Biochemist: How does a small binder hold on to a site where greasy helical side chains lie beside charged groups and exposed loop backbone? The target is a bacterial malonic semialdehyde reductase.

Its sequence is: MRRLCLLFTHEEITLNITTAIETRRSFRQFDPNHEISEAEIERLIALTMLSPTPGNTQPWRFVVVRDAALRNYIRAAASGQAQVTDASVLIILTADLSAWRTEPERYARTTGPEMSKILAKSMTDFYKDREWLQRDDAMKSTGLAAMTLMLAAKELGYESCPMGGFDIDAVGRLINLPSDHVISMFVTIGKPVADAYPRGGQLPIEEVVVRDRFA

The starting minibinder is: NDDSSEPLDSDGFEFFLVRALRQILSDVKNGEKTEEEQESIKKFFKRKQAAGSFRSSESKKLVREILKLLS

In silico complex, binder last:
């Protein structure tokens, strides 16, 4: 069985996590004819949903854009960047700023109906009147999800491009963004047809590491 | 973690659990619970304690304090 599983699941000879992190790049040129299946997209989202999130509030929303006309309009709103139309799929990550108060018992449902009510009240009391924290925690969650999605894409043999350079208001109108959402970023996913640009270089570790306290 | 243990301090919940326990303790101390509510709280926390549902030292401490006040 184990040998047969290895042969049967050769596609599961997986990228080492260190290698995935070291080789993840923002690819900007994708094969416009490569189709990503619905099953592949569902697998990517399922893995991404395992990202950590405060209170299990899962404020990430994944706008999966396949419609070619819509992708063309979004590309125009993103300075004409080709990956928006040419990647196999465009995913727009939004943060639901109301997730902390939307049926909050469901986030702790595995604890049973009595404890889930207790935890939901504690959580909503904590976030009430703290709009800055509601936003900050929701956006943190989308950042964790974005990185998980990009690494999951590599696991499935894809590459990706995270994007923040777009007309936020125009994209919001194009996707009918709810008034209590904010757009976090795009992630395009596809098969590359050219190398990514080289890394710009990392700051020295000593510049980004603080031991115990800032001086 | 398995579903029979119903872990109450799973990933993401410990902070809110401790806050909830502190609020319940405060409400009990301040006379903010009816006798019916106190009995319900006592029964609930005894059941969850017996099931091993509280795993952190702080949650265990708070539950013991609540049950002591309601004994």
């Amino acid at each position: 069985m184990r040998r047969l599983c290895l042969l049967f699941t050769h596609e599961e000879i997986t990228l080492n996590i260190t290698t995935a992190i070291e080789t993840r790049r923002s690819f900007r040129q994708f094969d416009p004819n490569h189709e990503i299946s619905e099953a592949e997209i569902e697998r990517l989202i399922a893995l991404t949903m395992l990202s950590p999130t405060p209170g299990n509030t899962q404020p990430w929303r994944f706008v999966v854009v396949r419609d070619a006309a819509l992708r063309n309009y979004i590309r125009a709103a993103a300075s004409g960047q080709a990956q928006v139309t040419d990647a196999s799929v465009l995913i727009i990550l939004t943060a639901d700023l109301s997730a902390w108060r939307t049926e909050p018992e469901r986030y702790a449902r595995t604890t049973g109906p009595e404890m889930s009510k207790i935890l939901a009240k504690s959580m909503t009391d904590f976030y009430k009147d703290r709009e800055w924290l509601q936003r900050d925690d929701a956006m943190k969650s989308t950042g964790l999800a974005a990185m998980t999605l990009m690494l999951a894409a590599k696991e499935l043999g894809y590459e990706s491009c995270p994007m923040g350079g777009f007309d936020i208001d125009a994209v919001g109108r194009l996707i009918n963004l709810p008034s209590d959402h904010v757009i976090s970023m795009f992630v395009t996913i596809g098969k590359p047809v050219a190398d990514a640009y080289p890394r710009g270089g990392q700051l020295p570790i000593e510049e980004v590491v603080v031991r115990d306290r800032f001086a | 973690n398995d579903d029979s243990s119903e872990p109450l301090d799973s990933d993401g919940f410990e902070f809110f659990l401790v806050r909830a326990l502190r609020q319940i303790l405060s409400d009990v101390k301040n006379g903010e619970k009816t006798e019916e509510e106190q009995e319900s709280i006592k029964k609930f926390f005894k059941r969850k304690q017996a099931a091993g549902s509280f795993r952190s030292s702080e949650s265990k401490k708070l539950v013991r304090e609540i049950l002591k006040l309601l004994s």

Structural biologist: It has to bury nonpolar surface without leaving polar groups short of partners. Every structure and binding outcome we discuss comes from computation, not experiment.

Biochemist: What happens on changing the binder's phenylalanine 16 to serine?

Structural biologist: Phe16, in the first helix, lies against the target's Gly55, Ser122, Met123 and Phe126, and its backbone hydrogen-bonds to Ser122. The predicted effect is strongly negative. No reliable binding mode emerges, probably because serine leaves the ring's space empty.

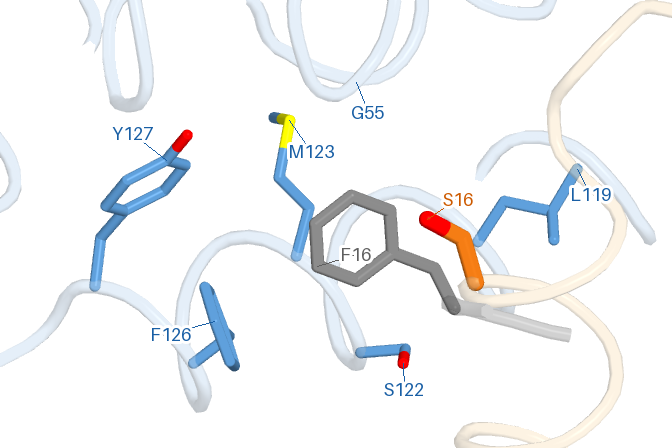
Phenylalanine 16 to serine near Ser122, Met123 and Phe126, with the old side chain gray, the new one orange and target residues blue. Only one of the repeated predictions is pictured each time, with dashes for its possible hydrogen bonds; the text counts only contacts that most of the models share.

Biochemist: And next door, leucine 17 to methionine?

Structural biologist: Leu17 rests on the target's Leu119. Here the predicted effect is negative. Methionine reaches target Met115 too, but the binder shifts, suggesting that branched leucine fits better.

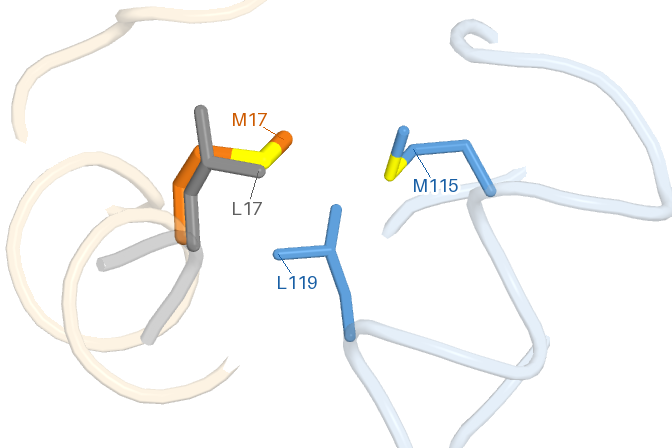
Leucine 17 to methionine, with target Met115 and Leu119.

Biochemist: What about phenylalanine 15 to aspartate?

Structural biologist: This first-helix ring meets the target's Phe126. The change has a negative predicted effect, and the binder's placement becomes uncertain. A carboxylate is presumably a poor partner for that aromatic surface.

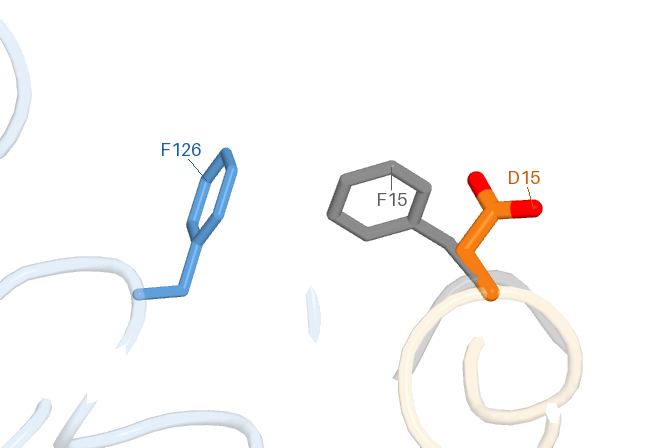
Phenylalanine 15 to aspartate, with target Phe126.

Biochemist: In the second helix, phenylalanine 44 to glutamine?

Structural biologist: Phe44 covers the target's Glu114, Met115 and Ile118. The prediction is negative. Glutamine keeps only Glu114. Binder Phe13 gains target Gly55, and binder Lys48 hydrogen-bonds to the target's Thr111 backbone, but the lost nonpolar contact seems to matter more.

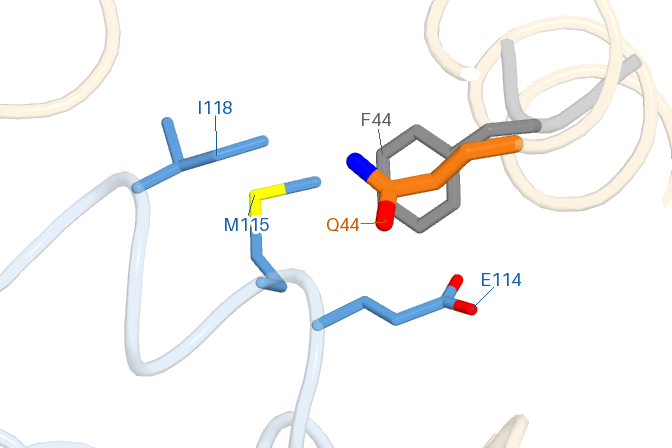
Phenylalanine 44 to glutamine, with target Glu114, Met115 and Ile118.

Biochemist: And phenylalanine 44 to leucine?

Structural biologist: From those same contacts, the predicted effect is strongly positive, making this the best design so far. The binder shifts, Leu44 retains target Glu114 and Met115, and binder Lys48 reaches Met115 and the Thr111 backbone. Glutamine also allows that hydrogen bond, so the advantage may lie in a smaller side chain that stays hydrophobic.

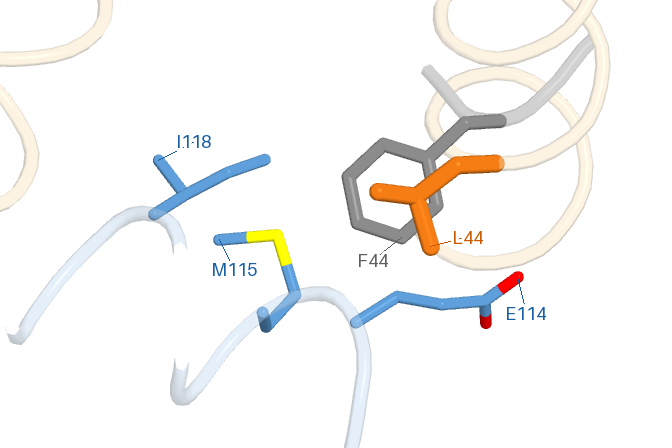
Phenylalanine 44 to leucine, with target Glu114, Met115 and Ile118.

Biochemist: With Leu44 carried forward, what does leucine 8 to tyrosine do?

Structural biologist: Leu8, in the binder's opening loop, now touches target Pro54. The effect is predicted to be negative. Tyrosine finds no lasting contact, perhaps being too bulky to settle there.

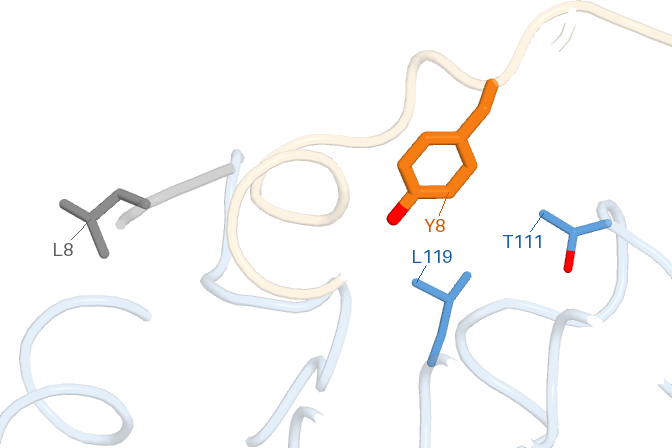
Leucine 8 to tyrosine, with target Thr111 and Leu119 and the old binder overlaid on the new pose.

Biochemist: How about phenylalanine 45 to tyrosine?

Structural biologist: Phe45, in the second helix, only grazes the target's Met115 and Ile118. The predicted effect is strongly negative. Tyrosine contacts Met115 and the binder moves. Burying a hydroxyl could be costly, but the contacts don't explain so large a loss.

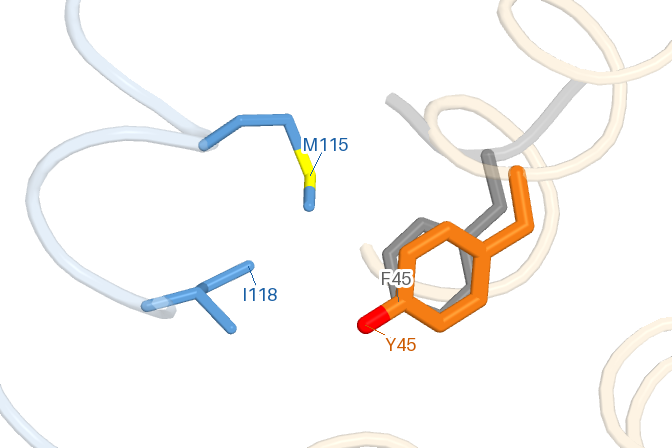
Phenylalanine 45 to tyrosine, with target Met115 and Ile118.

Biochemist: What of phenylalanine 16 to leucine?

Structural biologist: The ring now sits against target Ser122, Met123 and Phe126. This variant comes out negative in the predictions. Leucine preserves the Ser122 hydrogen bond and touches Ser122 and Met123 but misses Phe126, so hydrophobicity alone seems insufficient.

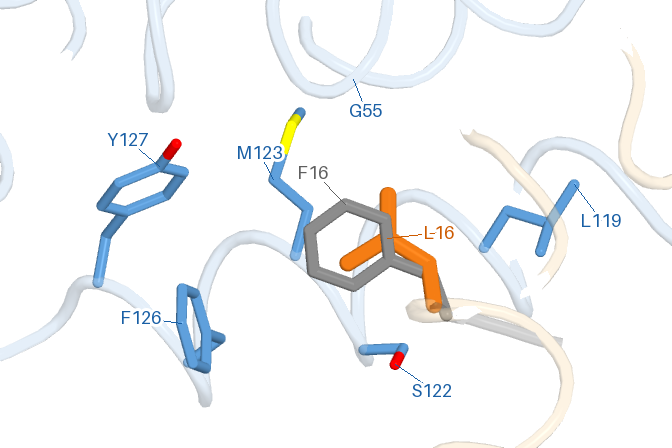
Phenylalanine 16 to leucine, with target Ser122, Met123 and Phe126.

Biochemist: And aspartate 2 to glycine?

Structural biologist: Asp2, in the opening loop, has no stable partner on the target. The predicted effect is neutral. Glycine has none either, which likely explains it, and Asp2 stays.

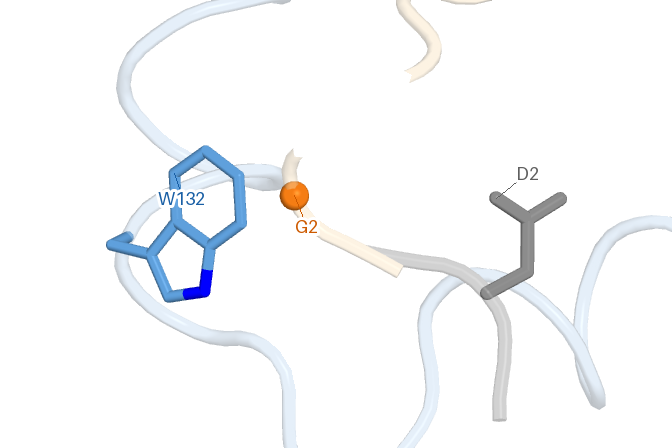
Aspartate 2 to glycine, with target Trp132 and the old binder overlaid on the new pose.

Biochemist: Further along that loop, serine 10 to glycine?

Structural biologist: Ser10 touches target Asn56. The prediction is essentially unchanged. Glycine gives up that contact, suggesting it contributes little, and Ser10 remains.

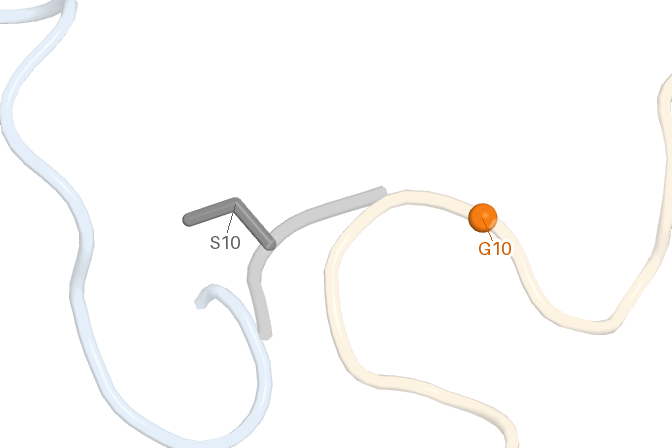
Serine 10 to glycine, with the old binder overlaid on the new pose and no target residue near enough to draw.

Biochemist: What about aspartate 11 to isoleucine?

Structural biologist: Asp11, also in the loop, makes no consistent target contact. The predicted effect is positive, and this becomes the best design so far. Ile11 lies against the target's Pro52, Thr53 and Pro54, with a backbone-to-backbone hydrogen bond to Gly55.

The binder repositions. Its Asp2 gains a salt bridge to target Arg109, contact with Thr110 and a backbone hydrogen bond with Gly112, while its Phe13 leaves target Asn56, Tyr107 and Ala108. A nonpolar anchor plausibly steadies the loop enough to repay that loss.

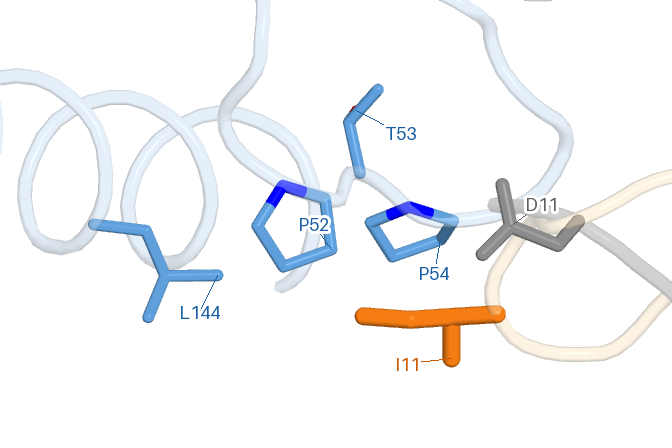
Aspartate 11 to isoleucine, with target Pro52, Thr53 and Pro54 and the old binder overlaid on the new pose.

Biochemist: Building on Ile11 and Leu44, how does isoleucine 11 to leucine fare?

Structural biologist: Isoleucine spans target Pro52 through Pro54. Swapping in its isomer has a negative predicted effect. Leucine keeps Thr53, Pro54 and the Gly55 bond but loses Pro52, and binder Asp2 releases target Arg109 and Thr110. Where the side chain branches appears to matter.

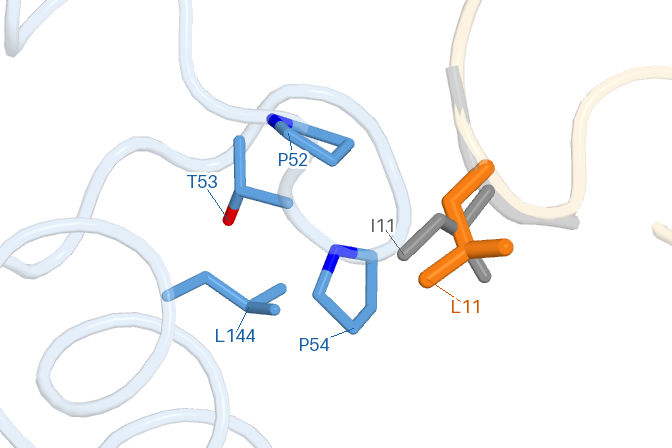
Isoleucine 11 to leucine, with target Pro52, Thr53 and Pro54.

Biochemist: And phenylalanine 16 to leucine with Ile11 present?

Structural biologist: Phe16 still contacts target Ser122, Met123 and Phe126. Again the predicted effect is negative. Leucine keeps the backbone hydrogen bond but nestles only against Met123, and binder Asp2 loses its salt bridge. Leucine probably covers too little of this patch.

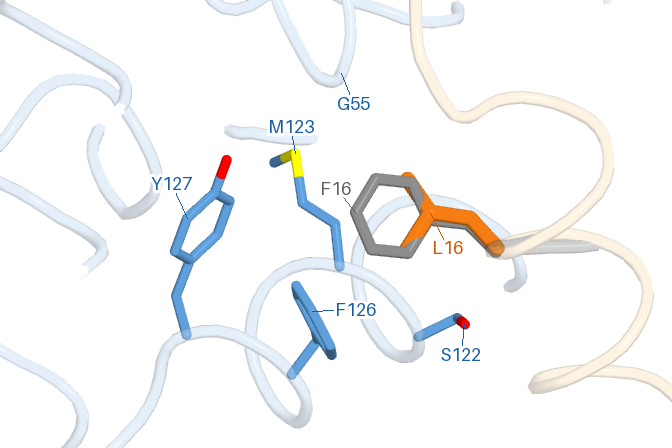
Phenylalanine 16 to leucine, with target Gly55, Ser122, Met123 and Phe126.

Biochemist: What does aspartate 3 to glutamate do?

Structural biologist: This loop residue touches target Gly112 and pairs its backbone with that of Thr110. The predicted effect is neutral, so Asp3 stays. Glutamate contacts target Thr111 and Gly112, and binder Lys48 gains target Met115, while binder Asp2 loses its partners. The gains and losses may cancel.

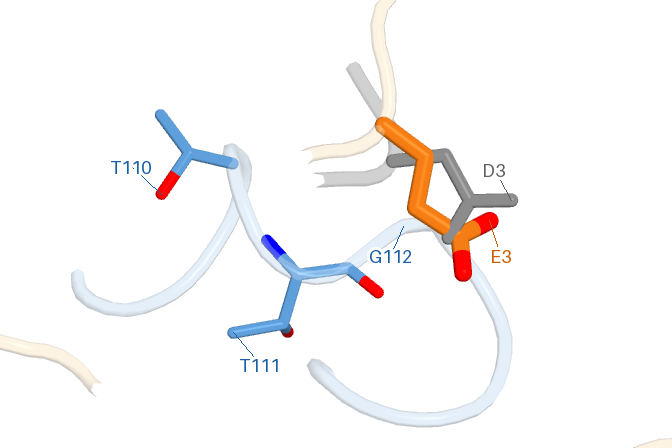
Aspartate 3 to glutamate, with target Thr110, Thr111 and Gly112.

Biochemist: And lysine 43 to arginine?

Structural biologist: Lys43, in the second helix, doesn't consistently reach the target. No appreciable effect is predicted, and lysine is retained. Arginine likewise finds no partner, so the target probably has little to distinguish.

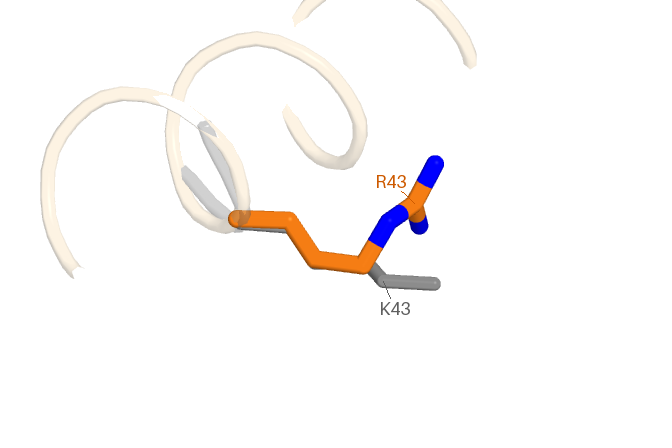
Lysine 43 to arginine, with no target residue near enough to draw.

Biochemist: How about alanine 20 to leucine?

Structural biologist: Ala20, in the first helix, hydrogen-bonds through its backbone to target Ser122. A strongly negative effect is predicted. Leucine reaches target Ile118 and Leu119, but binder Ile24 comes off Ile118, binder Phe16 loses its packing against Ser122, and binder Asp3 loses its bond to target Thr110. The extra bulk likely wedges the helices apart.

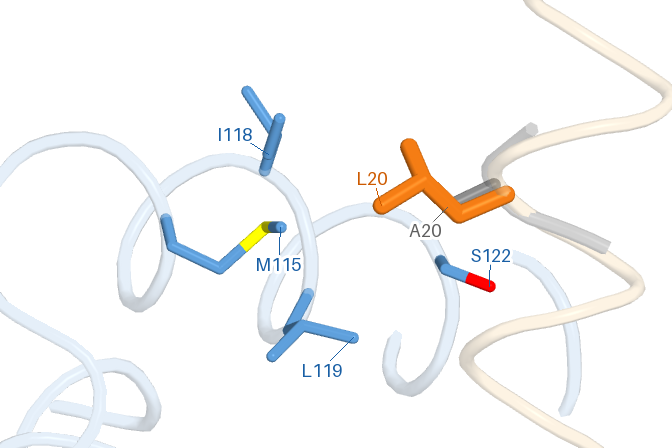
Alanine 20 to leucine, with target Ile118, Leu119 and Ser122.

Biochemist: What about phenylalanine 45 to methionine?

Structural biologist: In the best design so far, Phe45 leans on target Ile118. The predicted effect is negative. Methionine merely brushes target Met115, though binder Lys48 gains contact there. Taken with the tyrosine variant, this suggests a preference for a wholly nonpolar ring.

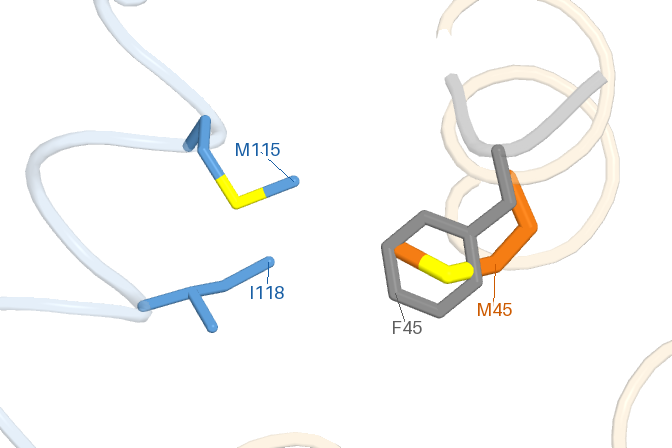
Phenylalanine 45 to methionine, with target Met115 and Ile118.

Biochemist: And phenylalanine 16 to aspartate?

Structural biologist: The ring's target partners remain Ser122, Met123 and Phe126. The prediction is negative. Aspartate holds only the backbone bond to Ser122. Binder Ile11 adds a backbone bond with target Thr53, but binder Asp2 and Asp3 lose theirs, along with the Asp2 salt bridge. As with serine and leucine, the missing aromatic surface is the likely cause.

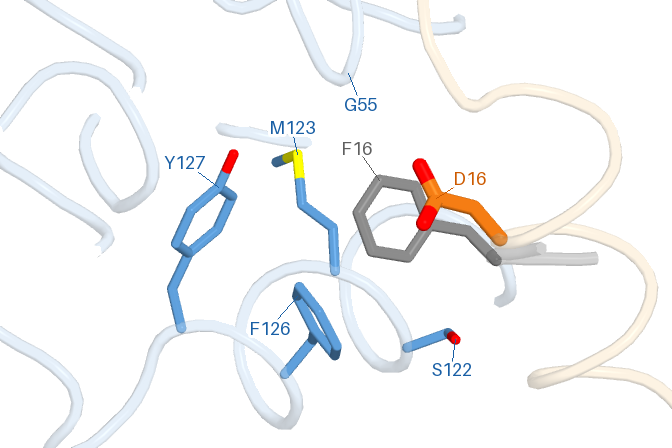
Phenylalanine 16 to aspartate, with target Ser122, Met123 and Phe126.

Biochemist: Which design comes out best overall?

Structural biologist: The one combining phenylalanine 44 to leucine with aspartate 11 to isoleucine. Relative to the start, the predicted effect is strongly positive, and the interface is modelled with confidence.

Its sequence is: NDDSSEPLDSIGFEFFLVRALRQILSDVKNGEKTEEEQESIKKLFKRKQAAGSFRSSESKKLVREILKLLS

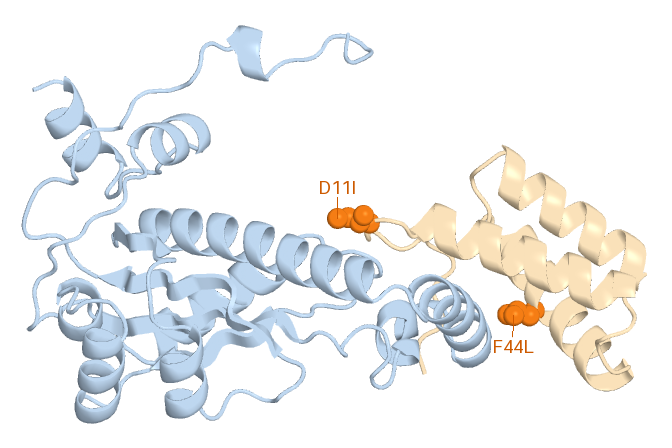
The final complex, with the target pale blue, the binder pale orange and the binder's Ile11 and Leu44 side chains as orange spheres.

Biochemist: So what does this target want from a binder?

Structural biologist: The predictions favor nonpolar side chains of particular shapes. In the binder's first helix, that means aromatic Phe15 and Phe16 against target Phe126, branched Leu17 against target Leu119, and a small residue at position 20 beside target Ser122.

In the second helix they favor compact, hydrophobic Leu44 and a plain phenyl ring at 45 against target Ile118. Nearby, binder Arg47 pairs with target Glu114 and binder Lys48 with the target's Thr111 backbone, though neither is varied. In the binder's loop, they prefer leucine to tyrosine at 8, and beta-branched isoleucine at 11 against target Pro52 through Pro54. Binder positions 2, 3, 10 and 43 tolerate the changes tried, although Asp2 is varied only before it engages the target.

The predictions disfavor polar replacements at 15, 16 and 44, a hydroxyl at 45, bulk at 20, and trading the rings at 16 or 45 for aliphatic chains. Reaching more target residues is no sure gain when it displaces contacts that already fit.